The target is an ester cyclase from Amycolatopsis.

Target sequence: MPTTRETVERFYAELFNGRRFDLIDELLTPDAVNHGPTDEPAREAVAGADRIVHESFSDAVLHVDDILVDGDKAAVRWTMTGTHDGDFLGTPATGKAIRMGATVVFGLRDGRIAELWPQLDFHGLIRQVTGA

Starting binder sequence: SREAEIRADQIASKLMQALFQAKMKGEKTEATIRRLARELGKELRKVIPDDPDHIREILREFLVVSGLPDQADDIIDEIMAQ

Computed backbone of the complex, before any changes:
């Protein structure tokens, strides 16, 4: 049985960094919720976000800095690095190196992700692609 | 103040993330961008009401990344006049 830590590690190492988008069905429950600005289905949110990020920052790597686990909950701190080498939300590639930090809380059910609470430095990322 | 700047940054990140969500859903239209920009301006006025230049700067960043760089100043002027 996958532990909470193992599922979350695979989410970043294999799904995101390894581009294994087929793992969404294995790692997330069908009713998983992404608690962003508004709640939305997590499977769609993860698939769309990963695709947009890899298209905009083709060399993106998400570095997991900390994982803290308590039962079916996890808190992950990560740093994403990459190069703005593709279109990002309508902003043409700038060639700039980018770095974005985040903390994400996960809730698991039956070894799969059922909820995410991301706290992303999205404003910091936007400044890097628009500021010059 | 530092507390107001942190709250403004959090608001900006939230609204920029909403733009990202709209893109993922195929709903990143000019109407959606303008609605989100108005909400961003409204929320920023609550936390940094005495710093209109900072509000304008954040709105411009939002509108440029949204794909409306040429319209940004006009849209900002409309939002700030409200």
């Amino acid at each position: 049985m996958p532990t909470t830590r193992e599922t979350v590690e695979r989410f970043y190492a294999e799904l995101f960094n390894g581009r294994r988008f087929d793992l969404i069905d294995e790692l997330l429950t069908p009713d998983a919720v992404n608690h962003g600005p508004t709640d939305e289905p997590a499977r769609e949110a993860v698939a769309g976000a990963d695709r947009i990020v890899h298209e905009s920052f083709s060399d993106a790597v998400l570095h997991v800095d900390d994982i803290l686990v308590d039962g079916d909950k996890a808190a992950v701190r990560w740093t994403m690095t990459g190069t703005h080498d593709g279109d990002f939300l309508g902003t043409p590639a700038t060639g700039k190196a980018i770095r974005m930090g985040a903390t994400v809380v996960f809730g698991l059910r039956d070894g799969r992700i059922a909820e995410l609470w991301p706290q992303l430095d999205f404003h910091g990322l936007i400044r890097q692609v628009t500021g010059a | 103040s530092r507390e107001a700047e942190i709250r403004a940054d959090q608001i900006a990140s939230k609204l920029m993330q909403a733009l990202f969500q709209a893109k993922m859903k195929g709903e990143k239209t000019e109407a959606t961008i303008r609605r989100l920009a108005r909400e961003l301006g409204k929320e920023l006025r609550k936390v940094i009401p005495d710093d209109p230049d900072h509000i304008r700067e954040i709105l411009r960043e939002f509108l440029v990344v949204s794909g409306l760089p040429d319209q940004a100043d006009d849209i900002i002027d409309e939002i700030m006049a409200q």

Nothing here was measured in an experiment; all structures and binding outcomes are computational predictions.

## Trial 1: Q21K

Scoring of Q21K placed its predicted binding below that of the starting design, which remained the template for further edits. Gln21, on the binder's first helix, had hydrogen-bonded to the target's Glu40 and the backbone of Thr38. Lysine might seem a good partner for glutamate, but it cannot both donate and accept hydrogen bonds as an amide does. The variant could not be placed reliably, so its contacts were unknown.

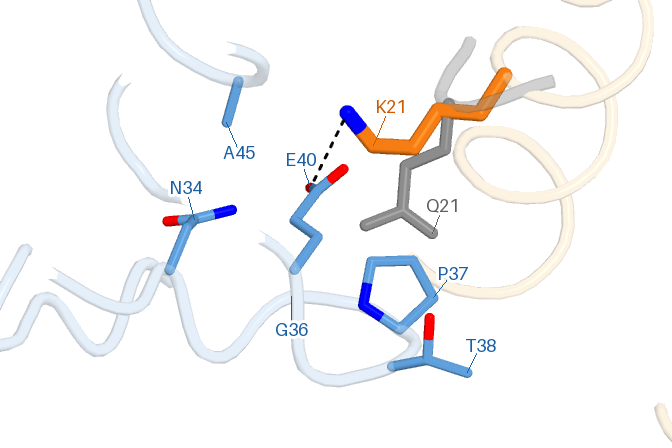
Q21K, with the old side chain in gray, the new one in orange, and target residues including Thr38 and Glu40 in blue. Here and below, any dashes link polar atoms that lie close in one sampled model; the text follows the consensus of the predictions, so the two can differ.

## Trial 2: Q17Y and A18M

With Q17Y and A18M in place, the binder was predicted to outbind the template by a wide margin. Binder Gln17 had rested against the target's Pro37, Leu120 and Phe122. Tyrosine kept those contacts, reached target Gly36 and Pro118, and hydrogen-bonded to Asn34, suggesting that a broad ring suited this largely nonpolar patch. Binder Met18 touched target Pro37, as alanine had. Both edits were carried forward.

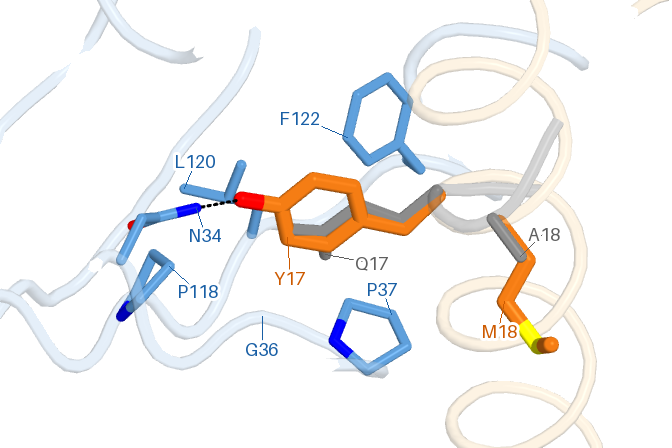
Q17Y and A18M near target Asn34, Pro37, Pro118 and Phe122.

## Trial 3: Y17Q

Predicted binding with Y17Q worsened sharply, and the template kept Tyr17. Glutamine retained only the target's Pro37 and Phe122, while binder Ser13 shifted its hydrogen bond from the backbone of target His123 to that of Leu120. Because binder Met18 stayed in place, this reversal isolated the tyrosine and pointed to it as the main source of the previous gain.

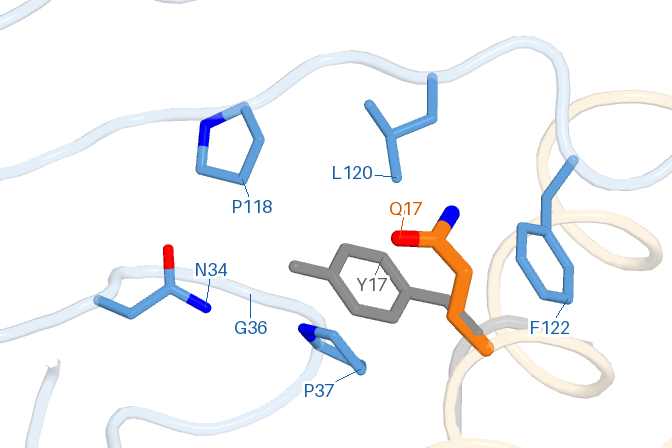
Y17Q beside target Asn34, Pro37, Leu120 and Phe122.

## Trial 4: D9H, M24I and E57Q

The D9H, M24I and E57Q mutant was expected to bind more avidly than the template, and replaced it. Binder Asp9 had sat close to another negative charge, the target's Asp121. Histidine hydrogen-bonded to that residue and kept the bond to target His123.

The other edits gave up contacts. Binder Ile24 held the target's Gly48 and Ala49 but lost Ala45 and Ile52, and binder Gln57 only grazed target Arg127, where glutamate had made a salt bridge. Relief of charge repulsion was a plausible reason for the gain, though no edit was tested alone.

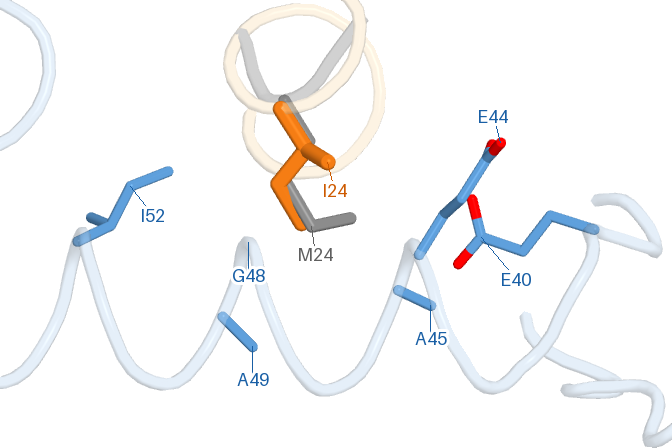
M24I beside target Ala45, Gly48, Ala49 and Ile52.

## Trial 5: Y17F and L19K

For the Y17F and L19K variant, modelled binding was far worse than the template's, and both edits were dropped. No dependable complex emerged. Phenylalanine lacked the hydroxyl that binder Tyr17 offered to target Asn34, while lysine put a charge where binder Leu19 had lightly brushed target Leu89. The loss could not be assigned to either edit.

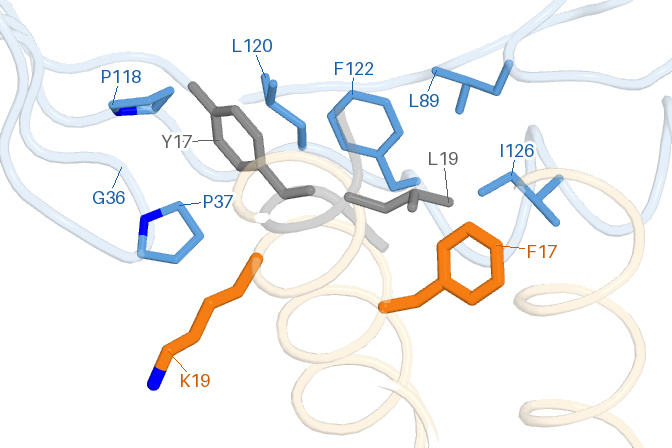
Y17F and L19K laid onto the earlier design's pose, near target Pro37, Leu89 and Phe122.

## Trial 6: K28M

Scoring of K28M put it above the template in predicted binding, and it was carried forward. In a binder loop, Lys28 had lain against target Leu89 and hydrogen-bonded to its backbone. Methionine kept only the packing, but binder Leu19 and Val65 now also settled against Leu89, and Val65 made a backbone-to-backbone hydrogen bond with target Gly90. An uncharged side chain probably let a hydrophobic cluster close around this target loop.

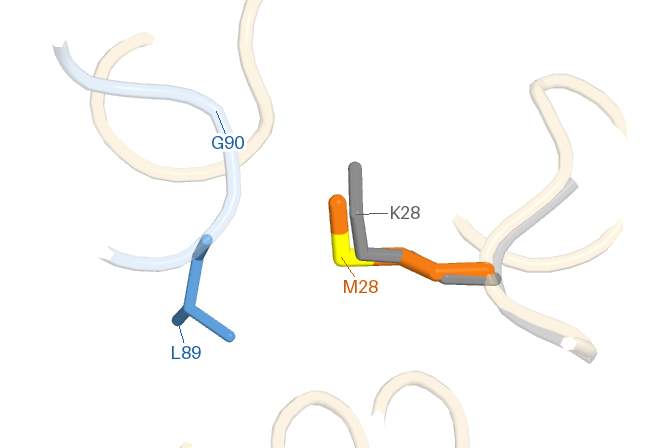
K28M next to target Leu89 and Gly90.

## Trial 7: F20N and M28F

With F20N and M28F in place, the binder was predicted to fall far short of the template, and neither was kept. Binder Phe20 had spanned the target's Ala49, Ile52, Phe88 and Phe122; the small, polar asparagine reached only Phe122. Binder Phe28 kept target Leu89 and added Gly90, while binder Gln21 lost its hold on target Pro37 and Thr38. Emptying a hydrophobic pocket seemed the likeliest cause, although the edits were not separated.

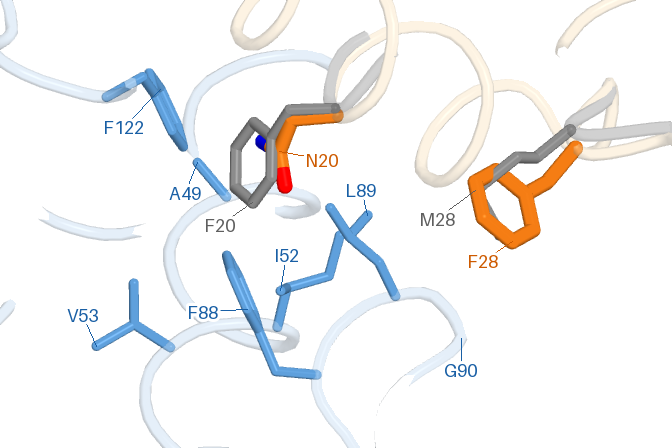
F20N and M28F among target Ile52, Phe88, Leu89 and Phe122.

## Trial 8: V64T

Predicted binding with V64T held at about the template's level, and valine stayed. On the binder's third helix, both side chains leaned on target Thr130, consistent with their similar branched shapes. Threonine also showed a backbone hydrogen bond to target Thr91, with no evident benefit.

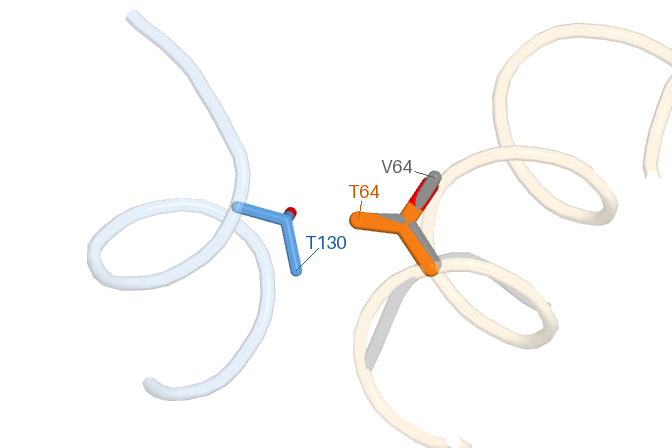
V64T against target Thr130.

## Trial 9: Y17R and M28K

The Y17R and M28K mutant was expected to bind much less avidly than the template and was set aside. Binder Arg17 touched the target's Pro37 and Phe122 and hydrogen-bonded to the Pro118 backbone, but lost Asn34, Gly36 and Leu120. Binder Lys28 scarcely reached target Leu89, and the links from binder Leu19 to Leu89 and from binder Val65 to target Gly90 disappeared. Undoing the earlier gain at position 28 and bringing a charge into the nonpolar patch probably both contributed.

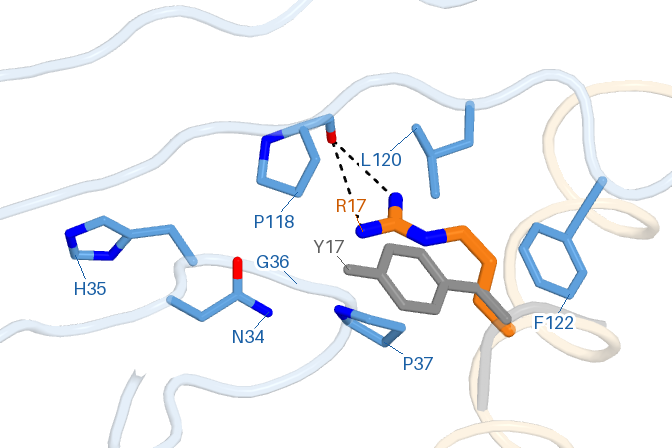
Y17R near target Asn34, Pro37, Pro118 and Phe122.

## Trial 10: H9F, I24K and E61V

For the H9F, I24K and E61V variant, computed binding was far worse, leaving the template unchanged. Its position on the target was too uncertain to read contacts from. In the template, binder His9 hydrogen-bonded to target Asp121 and His123, and binder Glu61 also bonded to His123. Neither replacement side chain could do that, and lysine introduced a charge where binder Ile24 had met the target's Gly48 and Ala49. Any of these could have mattered.

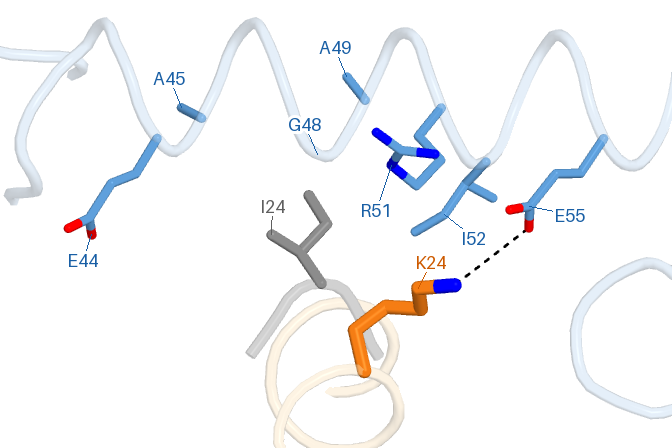
I24K beside target Gly48, Ala49, Arg51 and Ile52.

## Trial 11: S13K and K23M

Scoring of S13K with K23M placed predicted binding far below the template's, so both were discarded. The small binder Ser13 had hydrogen-bonded to the target backbone at Phe122 and His123, and binder Lys23 had lain across target Ile52 and Leu89. A long lysine may not have fitted so near the target backbone, but with no trustworthy model and two simultaneous edits, that remained a guess.

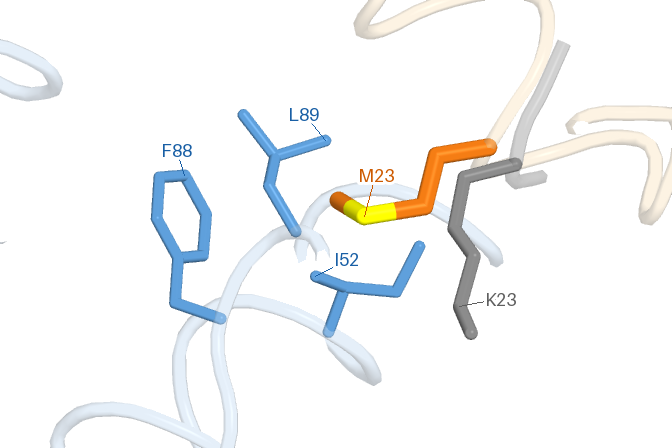
K23M near target Ile52, Phe88 and Leu89.

## Trial 12: S13P and M16L

With S13P and M16L in place, the binder was predicted to underperform the template severely, and neither was adopted. Again no reliable bound arrangement was found. Proline removed the hydroxyl of binder Ser13 and, lacking a backbone amide hydrogen, may have distorted the first helix. Leucine also replaced binder Met16, which had fitted against the target's Phe122, His123 and Ile126, and its share of the loss was unknown.

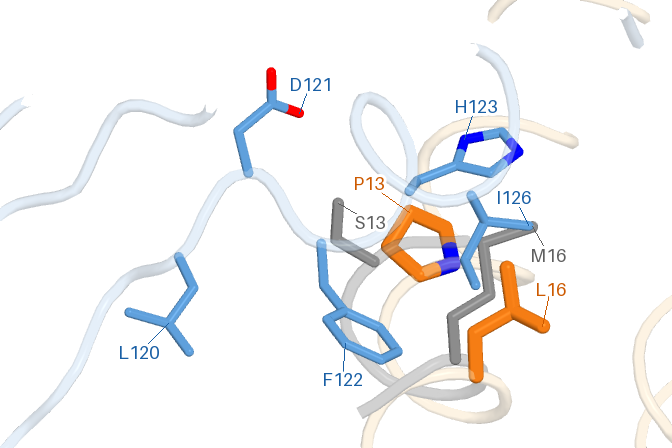
S13P and M16L beside target Phe122, His123 and Ile126.

## Trial 13: F20I, K23I and I24F

Modelled binding with F20I, K23I and I24F worsened greatly, and the template stood. Binder Ile20 touched the target's Leu89 and Phe122 but gave up Ala49, Ile52 and Phe88. Binder Ile23 lost target Ile52, and binder Leu19 and Met28 came away from target Leu89. Although binder Phe24 added target Ala45 and Ile52, a ring one helical turn along apparently could not make up for these losses.

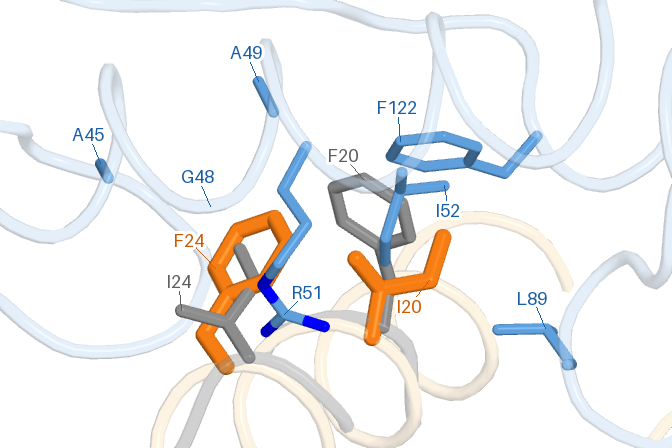
F20I and I24F among target Ala45, Ala49, Ile52, Leu89 and Phe122.

## Trial 14: Y17H

The Y17H mutant was expected to bind about as well as the template, which kept its tyrosine. Binder His17 contacted the target's Pro37, Leu120 and Phe122 without reaching Gly36 or Pro118 or bonding to Asn34. That hydrogen bond therefore looked dispensable. Since glutamine had fared much worse, a flat ring with some polarity may have been what counted; phenylalanine was never tried alone.

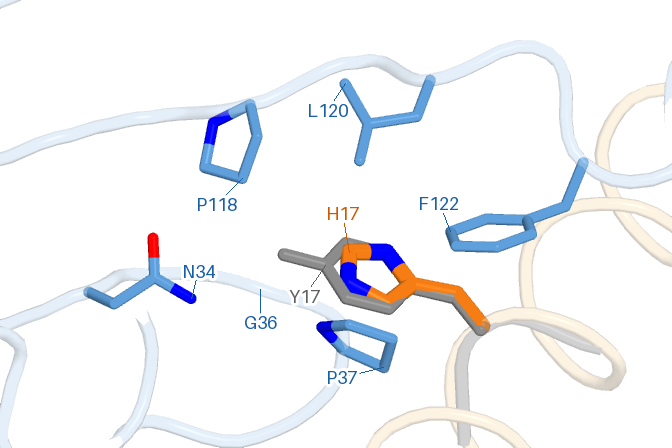
Y17H near target Asn34, Pro37, Leu120 and Phe122.

## Trial 15: I58E

For the I58E variant, predicted binding was worse than the template's, and isoleucine stayed. Binder Ile58 had packed against target His123. Glutamate kept that contact and added a hydrogen bond, but binder Glu61 lost its own bond to the same histidine, and binder Val65 lost target Phe88. One hydrogen bond thus replaced another, probably at the cost of partly burying a charge near a second glutamate.

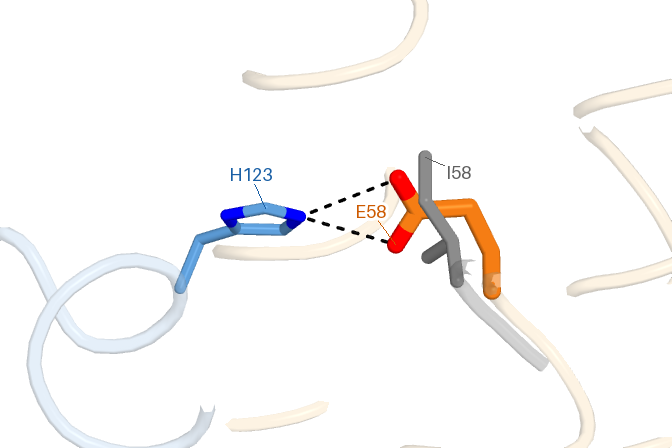
I58E against target His123.

## Trial 16: Q21T

Scoring of Q21T left predicted binding roughly level with the template's, and it was not carried forward. Binder Thr21 still touched target Glu40 but lost Pro37 and the hydrogen bonds to Thr38 and Glu40. Binder Lys25 formed a new salt bridge with that glutamate, which may have compensated. The loss of glutamine's hydrogen bonds was therefore unlikely to explain Q21K by itself.

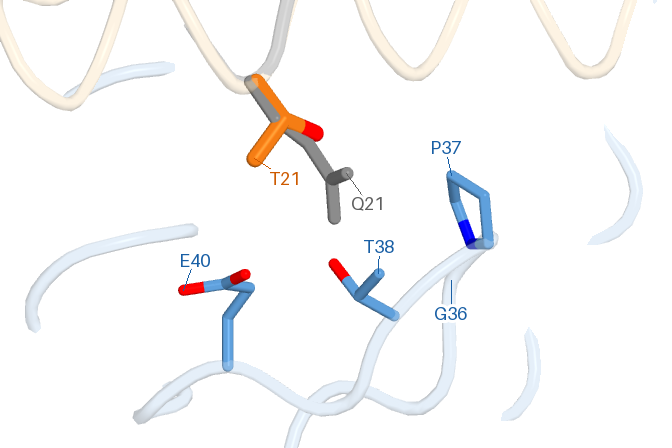
Q21T beside target Pro37, Thr38 and Glu40.

## Trial 17: M16G and I58V

With M16G and I58V in place, the binder was predicted to roughly match the template, which was retained. Binder Gly16 made only glancing contact with target Phe122 and Ile126. Binder Val58 still met target His123, but binder His9 and Glu61 lost their hydrogen bonds to it. New packing of binder Ser13 on target Phe122 and binder Ile24 on target Ile52 did not fully explain why these losses were tolerated.

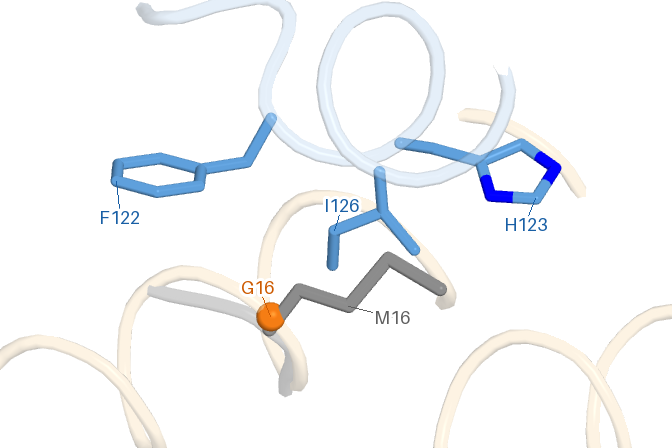
M16G near target Phe122, His123 and Ile126.

## Trial 18: S13N, E61T and V64T

Computed binding with S13N, E61T and V64T held about steady, and the template did not change. Binder Asn13 kept serine's bonds to the target backbone and added one to Leu120. Binder Thr61 lost the bond to target His123 but touched Arg127 and Ala132, and binder Thr64 stayed on target Thr130. Binder Met16 and Ile58 each lost some packing, so gains and losses may have cancelled.

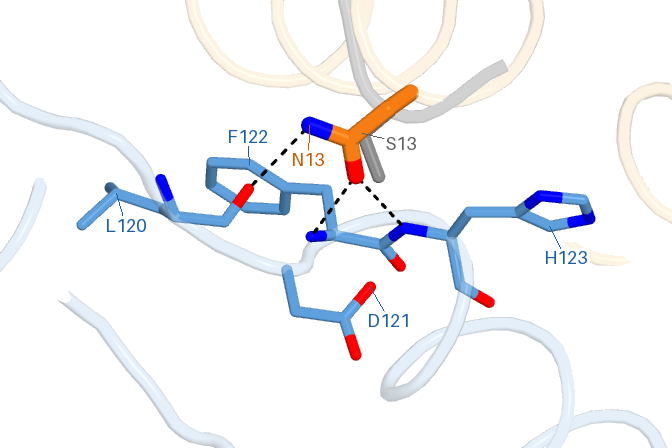
S13N beside target Leu120, Asp121, Phe122 and His123.

## The final design

The best design was the template from trial 6, carrying D9H, Q17Y, A18M, M24I, K28M and E57Q. It was predicted to bind far better than the start, and its interface was modelled with confidence.

Final binder sequence: SREAEIRAHQIASKLMYMLFQAKIKGEMTEATIRRLARELGKELRKVIPDDPDHIRQILREFLVVSGLPDQADDIIDEIMAQ

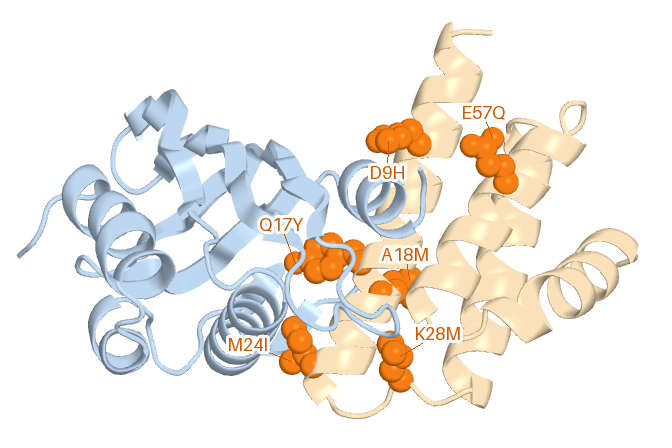
The final complex, with the target in pale blue, the binder in pale orange, and side chains that differ from the start as orange spheres.

## What the target wants

The predictions favored two rings on the binder's first helix. Position 17 had the clearest evidence, doing best with tyrosine or histidine against the target's Pro37, Leu120 and Phe122. Phenylalanine at position 20 bridged target Ala49, Ile52, Phe88 and Phe122, and both variants that replaced it fared far worse, though each carried other edits.

Around those rings, the predictions favored methionine at binder position 28, joining binder Leu19 and Val65 around target Leu89. Less directly, they supported histidine at position 9 facing target Asp121, and a compact hydrogen-bonding residue, serine or asparagine, at position 13. Binder positions 21 and 64 accepted threonine, and position 16 tolerated glycine alongside I58V.

Glutamine at binder position 17, lysine at 21 or 28, and glutamate at 58 were each disfavored in single-edit comparisons. Arginine at 17, lysine at 13, 19 or 24, and proline at 13 appeared only in combinations with much weaker predicted binding, and so warranted caution. Overall, the predictions favored keeping the target's nonpolar patches covered and new charges away from them, while an extra hydrogen bond was no guarantee of a gain.